# Mutations in a nanobody against a Skermanella DUF6883 domain-containing protein

Target sequence: MNTVPNSHLAVVEESKIKEYLLSENHLTERNKSAYFRSFGFQADSSSIFSDALLLHLSTSNCISAASSEFGTKYIVKGPLLTPDGRNPQIKVVWFVARSTIIPRLVTAYPARGGQR

Starting nanobody, numbered sequentially along the chain: DVQLVESGGGLVQAGGSLRVSCAASGRISGIWDMGWFRQAPGKEREFVAAIKWGSGRTYYADSVKGRFTISRDSAKNTVYLQMNSLKPEDTAVYYCAALEEEDVAPSDLLLVMSYWGQGTQVTVSS

The predicted pose of the binder on its target:
């Protein structure tokens, strides 16, 4: 199994969850907030979502690692443990800046068919 | 792989207009976002504008809002940046970029773009 280096140090910023991924009022991708909410995640209990993402990171396969002058982008694919137990397959993007070893959450979205 | 080729850069007088283009080719079916970034000499590369490929929703850096317009031609797999009311501060190499990941906040786009073009020079003279 390919893993993200230093995954035990990974950070999920609360604002990324509350203001973006689970936000009902964020204009960027309201349908994606509805997707994660449909499995039981709630913005006002964001630690449940962040814990699920960290577990996903530690138990799922890293399917891509791409380096640039800014750092390394990792894509991890596997089932997300959800409050309703349906545990859908998702992709989660982590970024490690060149100046650090700490993975930081970038985004999460449904794993679609094929290699997407 | 995806290849991105910018064109349309050049020299223009302050207050003038210029349109740059970015043609995408290769495995483009997986692209969710395309955008423009710029880098002036001695400065870090910075976000200029982005467009979500499916919905057409657009995003702009504060420094260019109201002056620059990003648009797309889906049939040609091409993104345009119309730059009006140009200032000497807009002088930079303009880079096209494309992203394969969904739902990336604009503040993270620079760090996680999947593909980059080679850039086109825009010079705004006073």
């Amino acid at each position: 199994m390919n893993t993200v280096p230093n995954s035990h140090l990974a950070v999920v910023e609360e604002s990324k969850i509350k203001e973006y991924l689970l936000s009902e009022n964020h204009l960027t991708e309201r349908n994606k907030s509805a997707y994660f909410r449909s499995f039981g995640f709630q913005a006002d209990s964001s630690s449940i979502f962040s814990d699920a993402l960290l577990l996903h990171l530690s138990t799922s396969n890293c399917i891509s690692a791409a380096s640039s002058e800014f750092g390394t982008k990792y894509i991890v694919k596997g089932p997300l443990l959800t409050p309703d137990g349906r545990n859908p397959q998702i992709k989660v993007v982590w970024f490690v800046a060149r100046s650090t070893i700490i993975p930081r959450l970038v985004t999460a979205y449904p794993a679609r068919g094929g290699q997407r | 792989d995806v290849q991105l080729v910018e064109s349309g850069g050049g020299l223009v007088q302050a207050g003038g207009s210029l349109r740059v283009s970015c043609a995408a080719s290769g495995r483009i079916s997986g692209i969710w976002d395309m955008g423009w970034f710029r880098q002036a000499p001695g400065k870090e590369r910075e976000f200029v504008a982005a467009i979500k490929w499916g919905s057409g929703r657009t995003y702009y850096a504060d420094s260019v809002k109201g002056r620059f317009t990003i648009s797309r031609d889906s049939a040609k797999n091409t993104v345009y940046l119309q730059m009006n009311s140009l200032k000497p501060e807009d002088t930079a190499v303009y880079y096209c970029a494309a992203l394969e990941e969904e739902d990336v906040a604009p503040s993270d786009l620079l760090l996680v773009m999947s593909y980059w073009g080679q850039g086109t020079q825009v010079t705004v003279s006073s």

The structures and binding effects described here are a model's predictions, plausible but never measured.

## CDR3 and the target's strands

The first variant, Leu99 to Asp, Glu101 to Val and Glu102 to Tyr, ranked worse than the starting design. Asp99 took over the salt bridge to target Lys73 that Val101 could not make. Tyr102 still touched target Tyr109, but lost the salt bridges to Lys32 and Arg112 and a hydrogen bond to Thr107, which may have outweighed that gain.

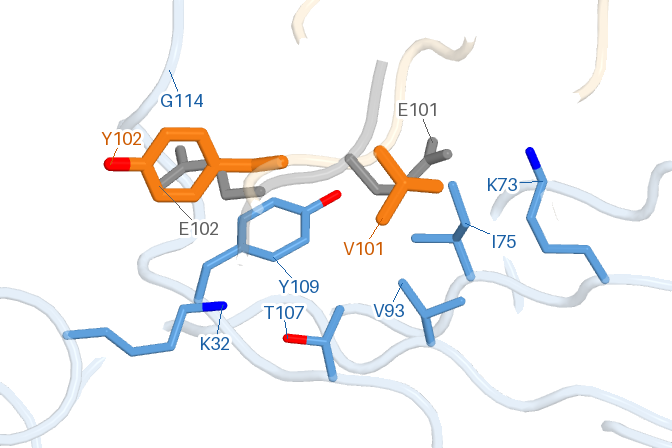
Glu101 to Val and Glu102 to Tyr with target Lys32, Lys73 and Tyr109; old side chains are gray, new ones orange and target residues blue. Throughout, dashed lines are the polar contacts of just the one model drawn; the text counts only contacts that most of the models share.

Gly30 to Asp with Asp103 to Gly ranked better and became the incumbent, the design carried forward. Position 30, in CDR1, had no steady target contact either way. Asp103 had lain against target Lys32 but close to the like charge of Glu29. Glycine plausibly relieved that repulsion while keeping the backbone hydrogen bonds to target Tyr20 and Thr107.

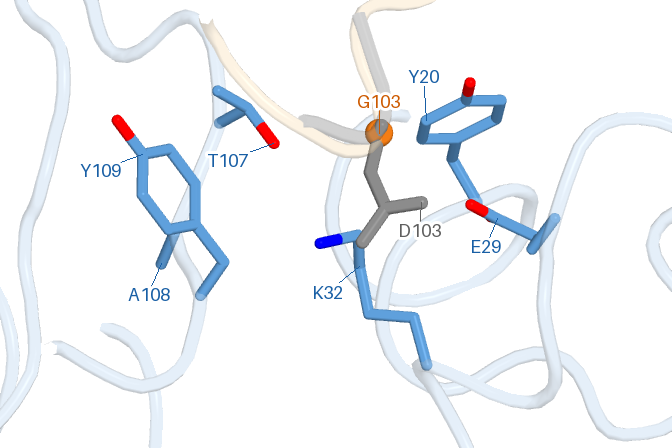
Asp103 to Gly with target Tyr20, Glu29, Lys32 and Thr107.

With Arg57 to Ile in CDR2 and Leu110 to Tyr in CDR3, the modelled interface deteriorated. Ile57 touched target Leu27 as well as Thr28, Tyr110 stayed on target Phe70, and binder Lys52 gained a salt bridge to Glu29. These contacts did not explain the decline.

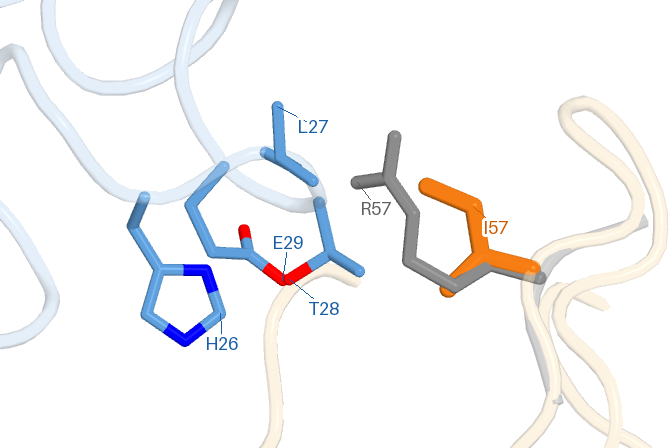
Arg57 to Ile with target Leu27 and Thr28.

Lys52 to Gln with Val112 to Glu ranked far worse and gave no reliable pose. Lys52 had only grazed target Tyr20, whereas Val112 had nestled against target Lys73, Phe95 and Val106. A charge in that largely nonpolar site was the likelier cause.

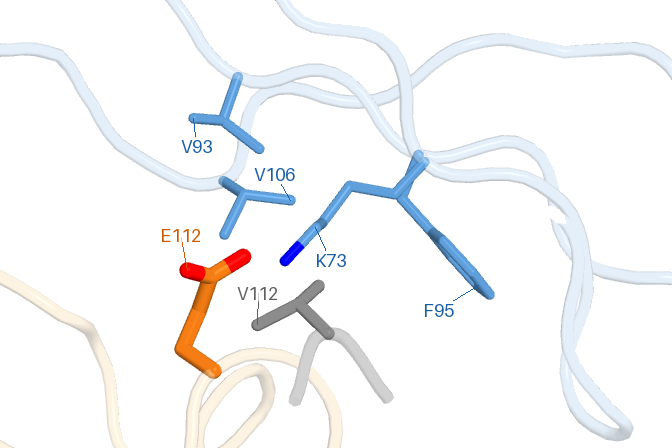
Val112 to Glu with target Lys73, Phe95 and Val106.

The variant carrying Glu101 to Val and Glu102 to Phe ranked far worse. Val101 kept its nonpolar contacts with target Ile75, Val93 and Tyr109 but gave up the Lys73 salt bridge. Phe102 retained the backbone bond to target Thr107 and leaned on Lys32 and Tyr109. Hydrophobic packing apparently could not replace the acidic pair.

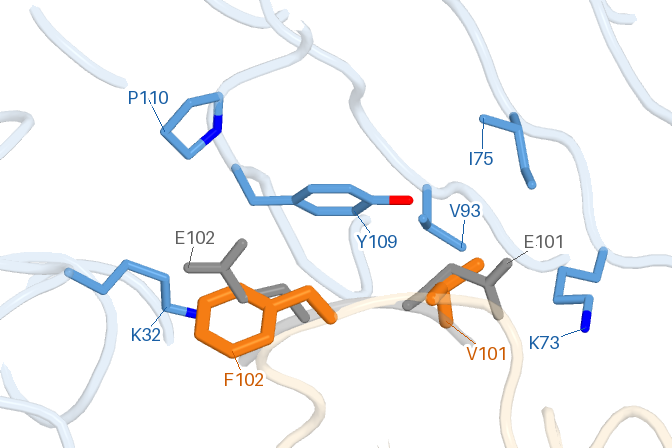
Glu101 to Val and Glu102 to Phe with target Lys32, Lys73 and Tyr109.

Glu100 to Val, Glu101 to Asp and Ser114 to Asp together left the ranking about the same, and the incumbent stayed. The shorter Asp101 lost target Ile75, kept the Lys73 salt bridge and added a hydrogen bond to Tyr109. Asp114 turned serine's hydrogen bond with the same lysine into a salt bridge. Val100 merely brushed target Tyr109.

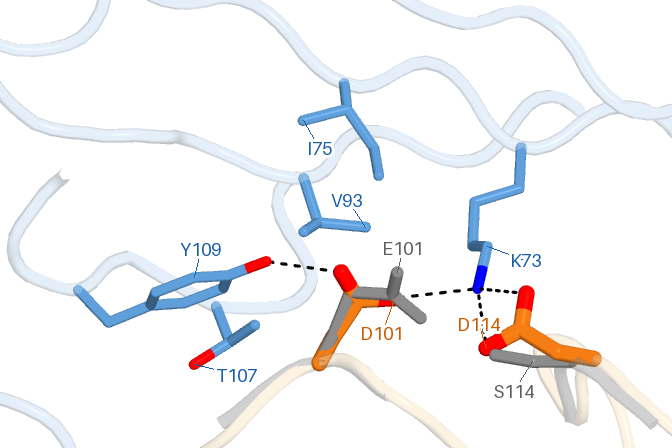
Glu101 to Asp and Ser114 to Asp with target Lys73 and Tyr109.

## CDR3 and the target's helices

Combining Arg57 to Leu, Gly103 to Ala and Leu110 to Met made the modelled interface deteriorate. Leu57 loosened contact with target Thr28, while Met110 remained on Phe70. Although binder Glu102 regained its salt bridge to target Lys32, Ala103 pressed on that lysine and lost the backbone bond to Tyr20. Even a methyl group may have crowded this site.

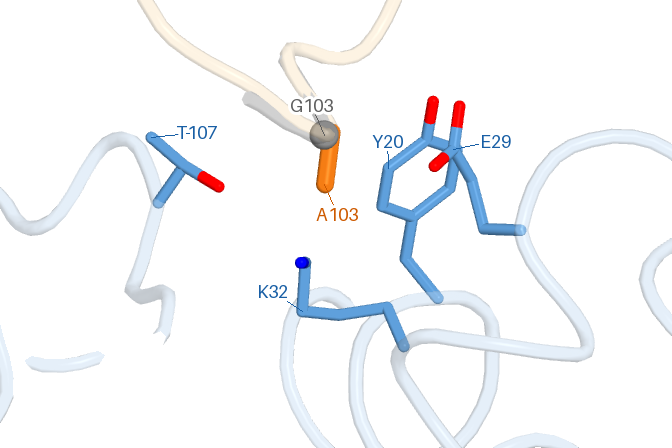
Gly103 to Ala with target Tyr20, Lys32 and Thr107.

Tyr59 to Glu, Ala105 to Tyr and Asp108 to Arg ranked far worse. Asp108 had bridged target Lys16 and Arg104. Arginine paired with Glu13 instead but put a positive charge near Lys16, probably a poor trade. The bulky Tyr105 contacted target Lys16 and Tyr20, and binder Val104 lost its backbone bond to Tyr20. Glu59 made no steady contact.

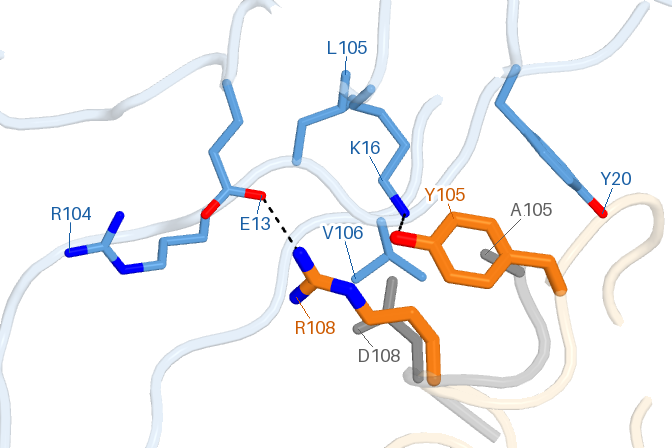
Asp108 to Arg and Ala105 to Tyr with target Glu13, Lys16, Tyr20 and Arg104.

For Gly54 to Asp with Asp108 to Gly, the ranking was far worse and the pose uncertain. Gly54 had made no steady contact, so the likelier cause was removing the carboxylate that paired with target Lys16 and Arg104.

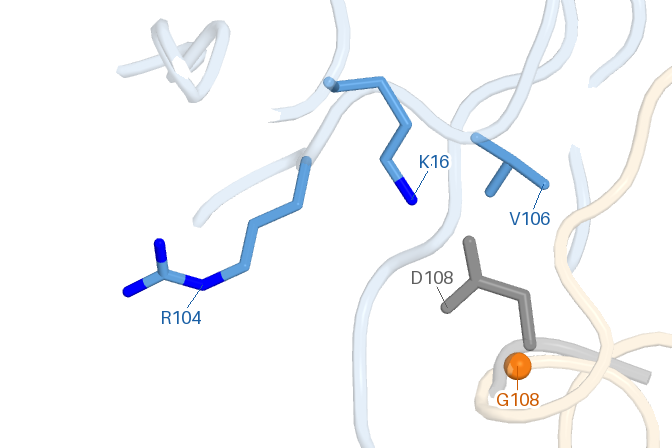
Asp108 to Gly with target Lys16, Arg104 and Val106.

Trp32 to Tyr, Gly103 to Trp and Met113 to Asp also ranked far worse, with no dependable pose. Trp32 and Met113 had little or no target contact. Tryptophan may not have fitted where the Gly103 backbone approached target Tyr20 and Thr107, though the other mutations could have disturbed the nanobody itself.

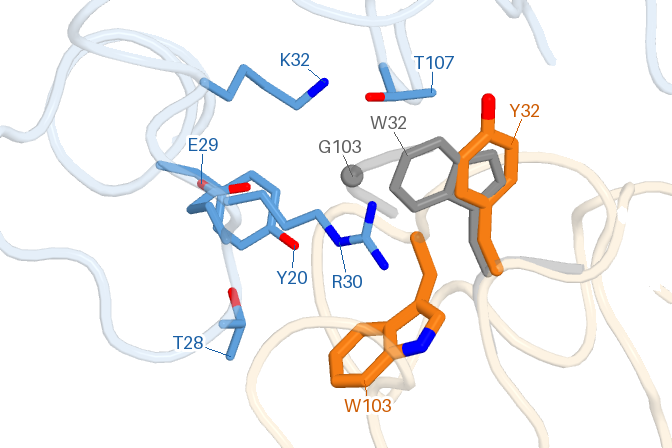
Gly103 to Trp and Trp32 to Tyr, laid onto the incumbent's pose, with target Tyr20, Lys32 and Thr107.

After Gly103 to Phe, Leu110 to Phe and Leu111 to Tyr, the modelled interface deteriorated sharply. The rings at 110 and 111 preserved the leucines' contacts with target Phe70 and, for 111, Phe95. Like alanine, Phe103 met target Lys32 and lost the Tyr20 bond, again suggesting limited room.

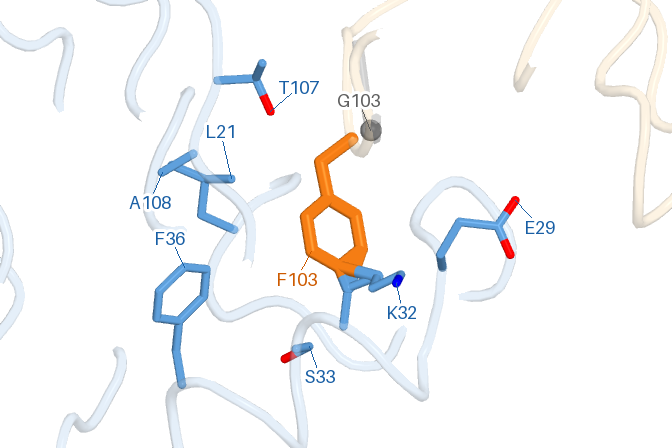
Gly103 to Phe with target Glu29, Lys32 and Thr107.

## The Phe70 patch and the CDR2 edge

Tyr59 to Ala with Leu110 to Ile ranked level with the incumbent and was not kept. Alanine gave up only a marginal contact with target Thr28, and isoleucine rested on Phe70 as leucine had. Both positions appeared to allow some variation.

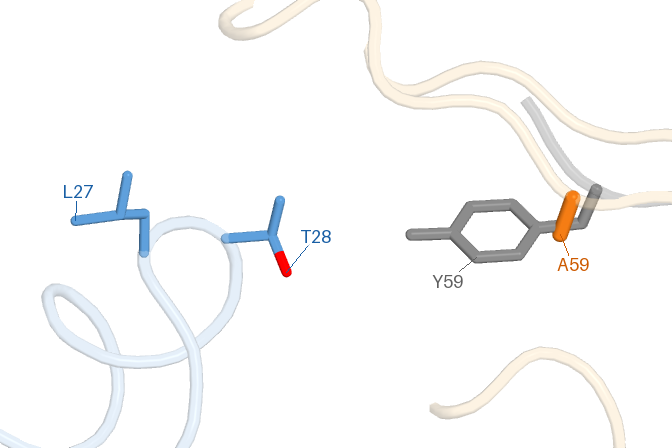
Tyr59 to Ala with target Leu27 and Thr28.

The pairing of Lys52 to Ile and Ser114 to Trp ranked far worse. Ile52 touched target Glu29, and Trp114 traded a hydrogen bond to Lys73 for packing against Ser67, Ser68 and Lys73. The pose shifted, perhaps to accommodate the ring, separating binder Val112 from target Phe95 and breaking the Val104 backbone bond to target Tyr20.

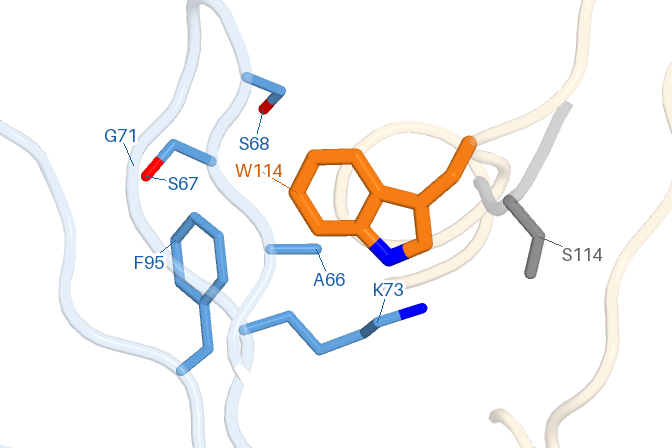
Ser114 to Trp with target Ser67, Ser68 and Lys73.

Tyr59 to Phe, Gly103 to Thr and Leu111 to Pro ranked worse. Phe59 remained peripheral, and Pro111 held target Phe95 but lost Phe70. The Thr103 backbone bonded to target Lys32 instead of Tyr20 and Thr107, while binder Glu102 and Ser114 lost their hydrogen bonds. Either CDR3 mutation could have distorted the loop.

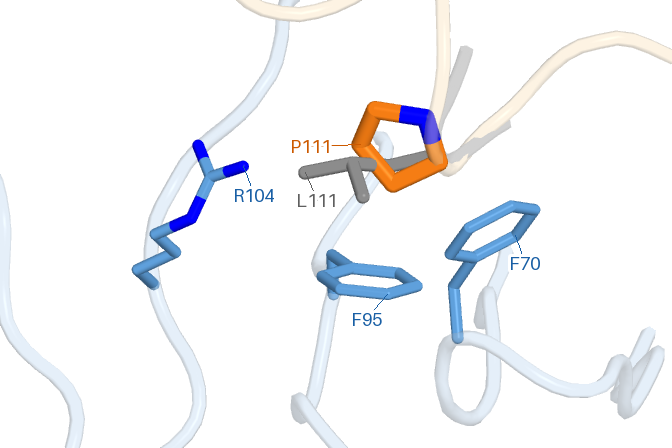
Leu111 to Pro with target Phe70 and Phe95.

## Acidic residues of CDR3

The modelled interface deteriorated with Lys52 to Arg, Asp108 to Asn and Ser114 to Asp. Arg52 reached target Thr28 and Asp114 paired with Lys73, but the neutral Asn108 lost the salt bridges to Lys16 and Arg104. Because asparagine resembles aspartate in shape, this suggested that the charge mattered, although Arg52 may have contributed.

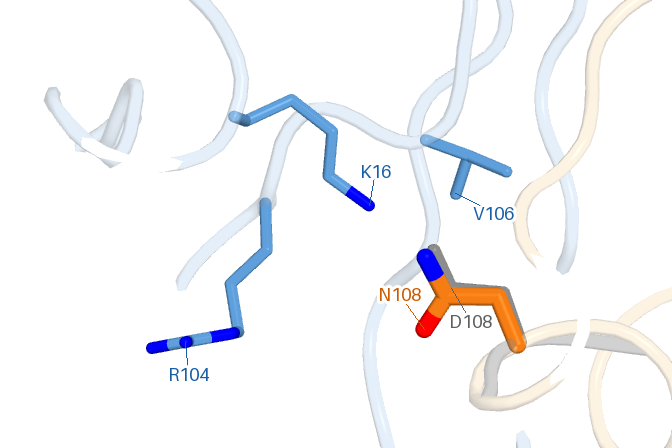
Asp108 to Asn with target Lys16, Arg104 and Val106.

Ile31 to Val, Glu101 to Asp and Ser114 to Asp ranked better, giving a new incumbent. Both aspartates formed salt bridges to target Lys73, and Asp101 hydrogen-bonded to Tyr109. The same pair had made no net difference alongside Glu100 to Val, so keeping Glu100 or introducing Val31 may have mattered. Neither had a steady target contact to explain why.

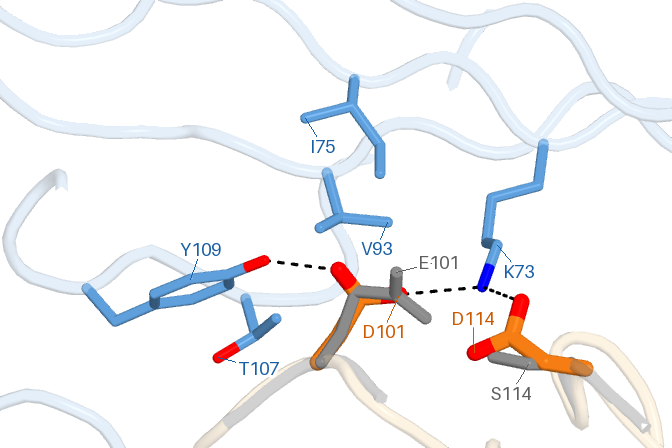
Glu101 to Asp and Ser114 to Asp with target Lys73, Val93 and Tyr109.

Against this incumbent, Arg57 to Ser, Glu102 to Asp and Gly103 to Asn ranked far worse. Position 57 stayed marginal. Residues 102 and 103 lost their backbone bonds to target Thr107, with Asp102 moving to Asn31 and Asn103 to Tyr20 and Lys32. The pose shifted, and binder Asp101 left target Lys73 for Lys32, suggesting that the loop had slipped out of register.

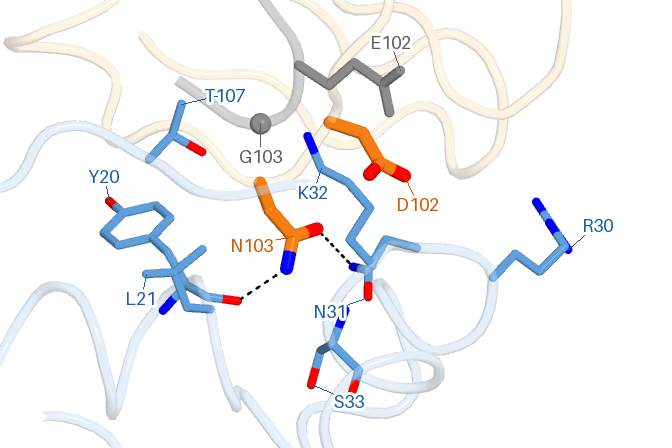
Gly103 to Asn and Glu102 to Asp with target Tyr20, Asn31, Lys32 and Thr107.

## What the predictions favor

The best design carried Gly30 to Asp, Ile31 to Val, Glu101 to Asp, Asp103 to Gly and Ser114 to Asp. It ranked better than the start and had a confidently predicted interface.

Final sequence: DVQLVESGGGLVQAGGSLRVSCAASGRISDVWDMGWFRQAPGKEREFVAAIKWGSGRTYYADSVKGRFTISRDSAKNTVYLQMNSLKPEDTAVYYCAALEDEGVAPSDLLLVMDYWGQGTQVTVSS

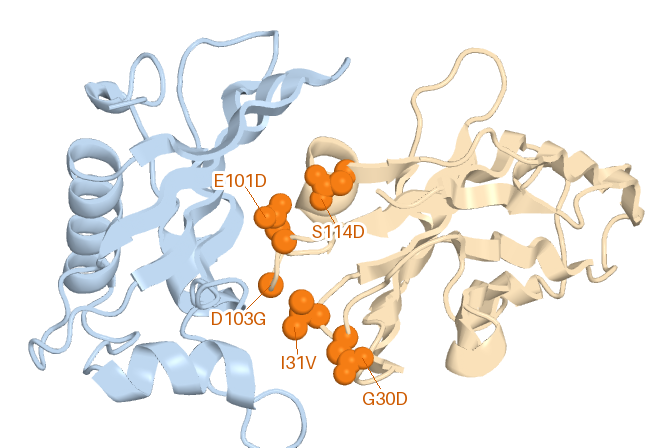
The final complex, with the target pale blue, the binder pale orange and side chains that differ from the start as orange spheres.

CDR3 carried the interface. The predictions favor acids facing the target's basic residues: Asp101 and Asp114 at Lys73, and Asp108 between Lys16 and Arg104. They favor Glu102, Gly103 and Val104, whose backbones bond to target Thr107 or Tyr20, with a small Ala105 against Tyr20. Aliphatic side chains suit the nonpolar patch: leucine or isoleucine at 110 on target Phe70, Leu111 on Phe70 and Phe95, and Val112 against Val106.

They disfavor any side chain tried at 103, loss of the negative charge at 101 or 108, a charge at 112, and bulky rings at 105 or 114. Since every variant combined mutations, each of these preferences remains an inference.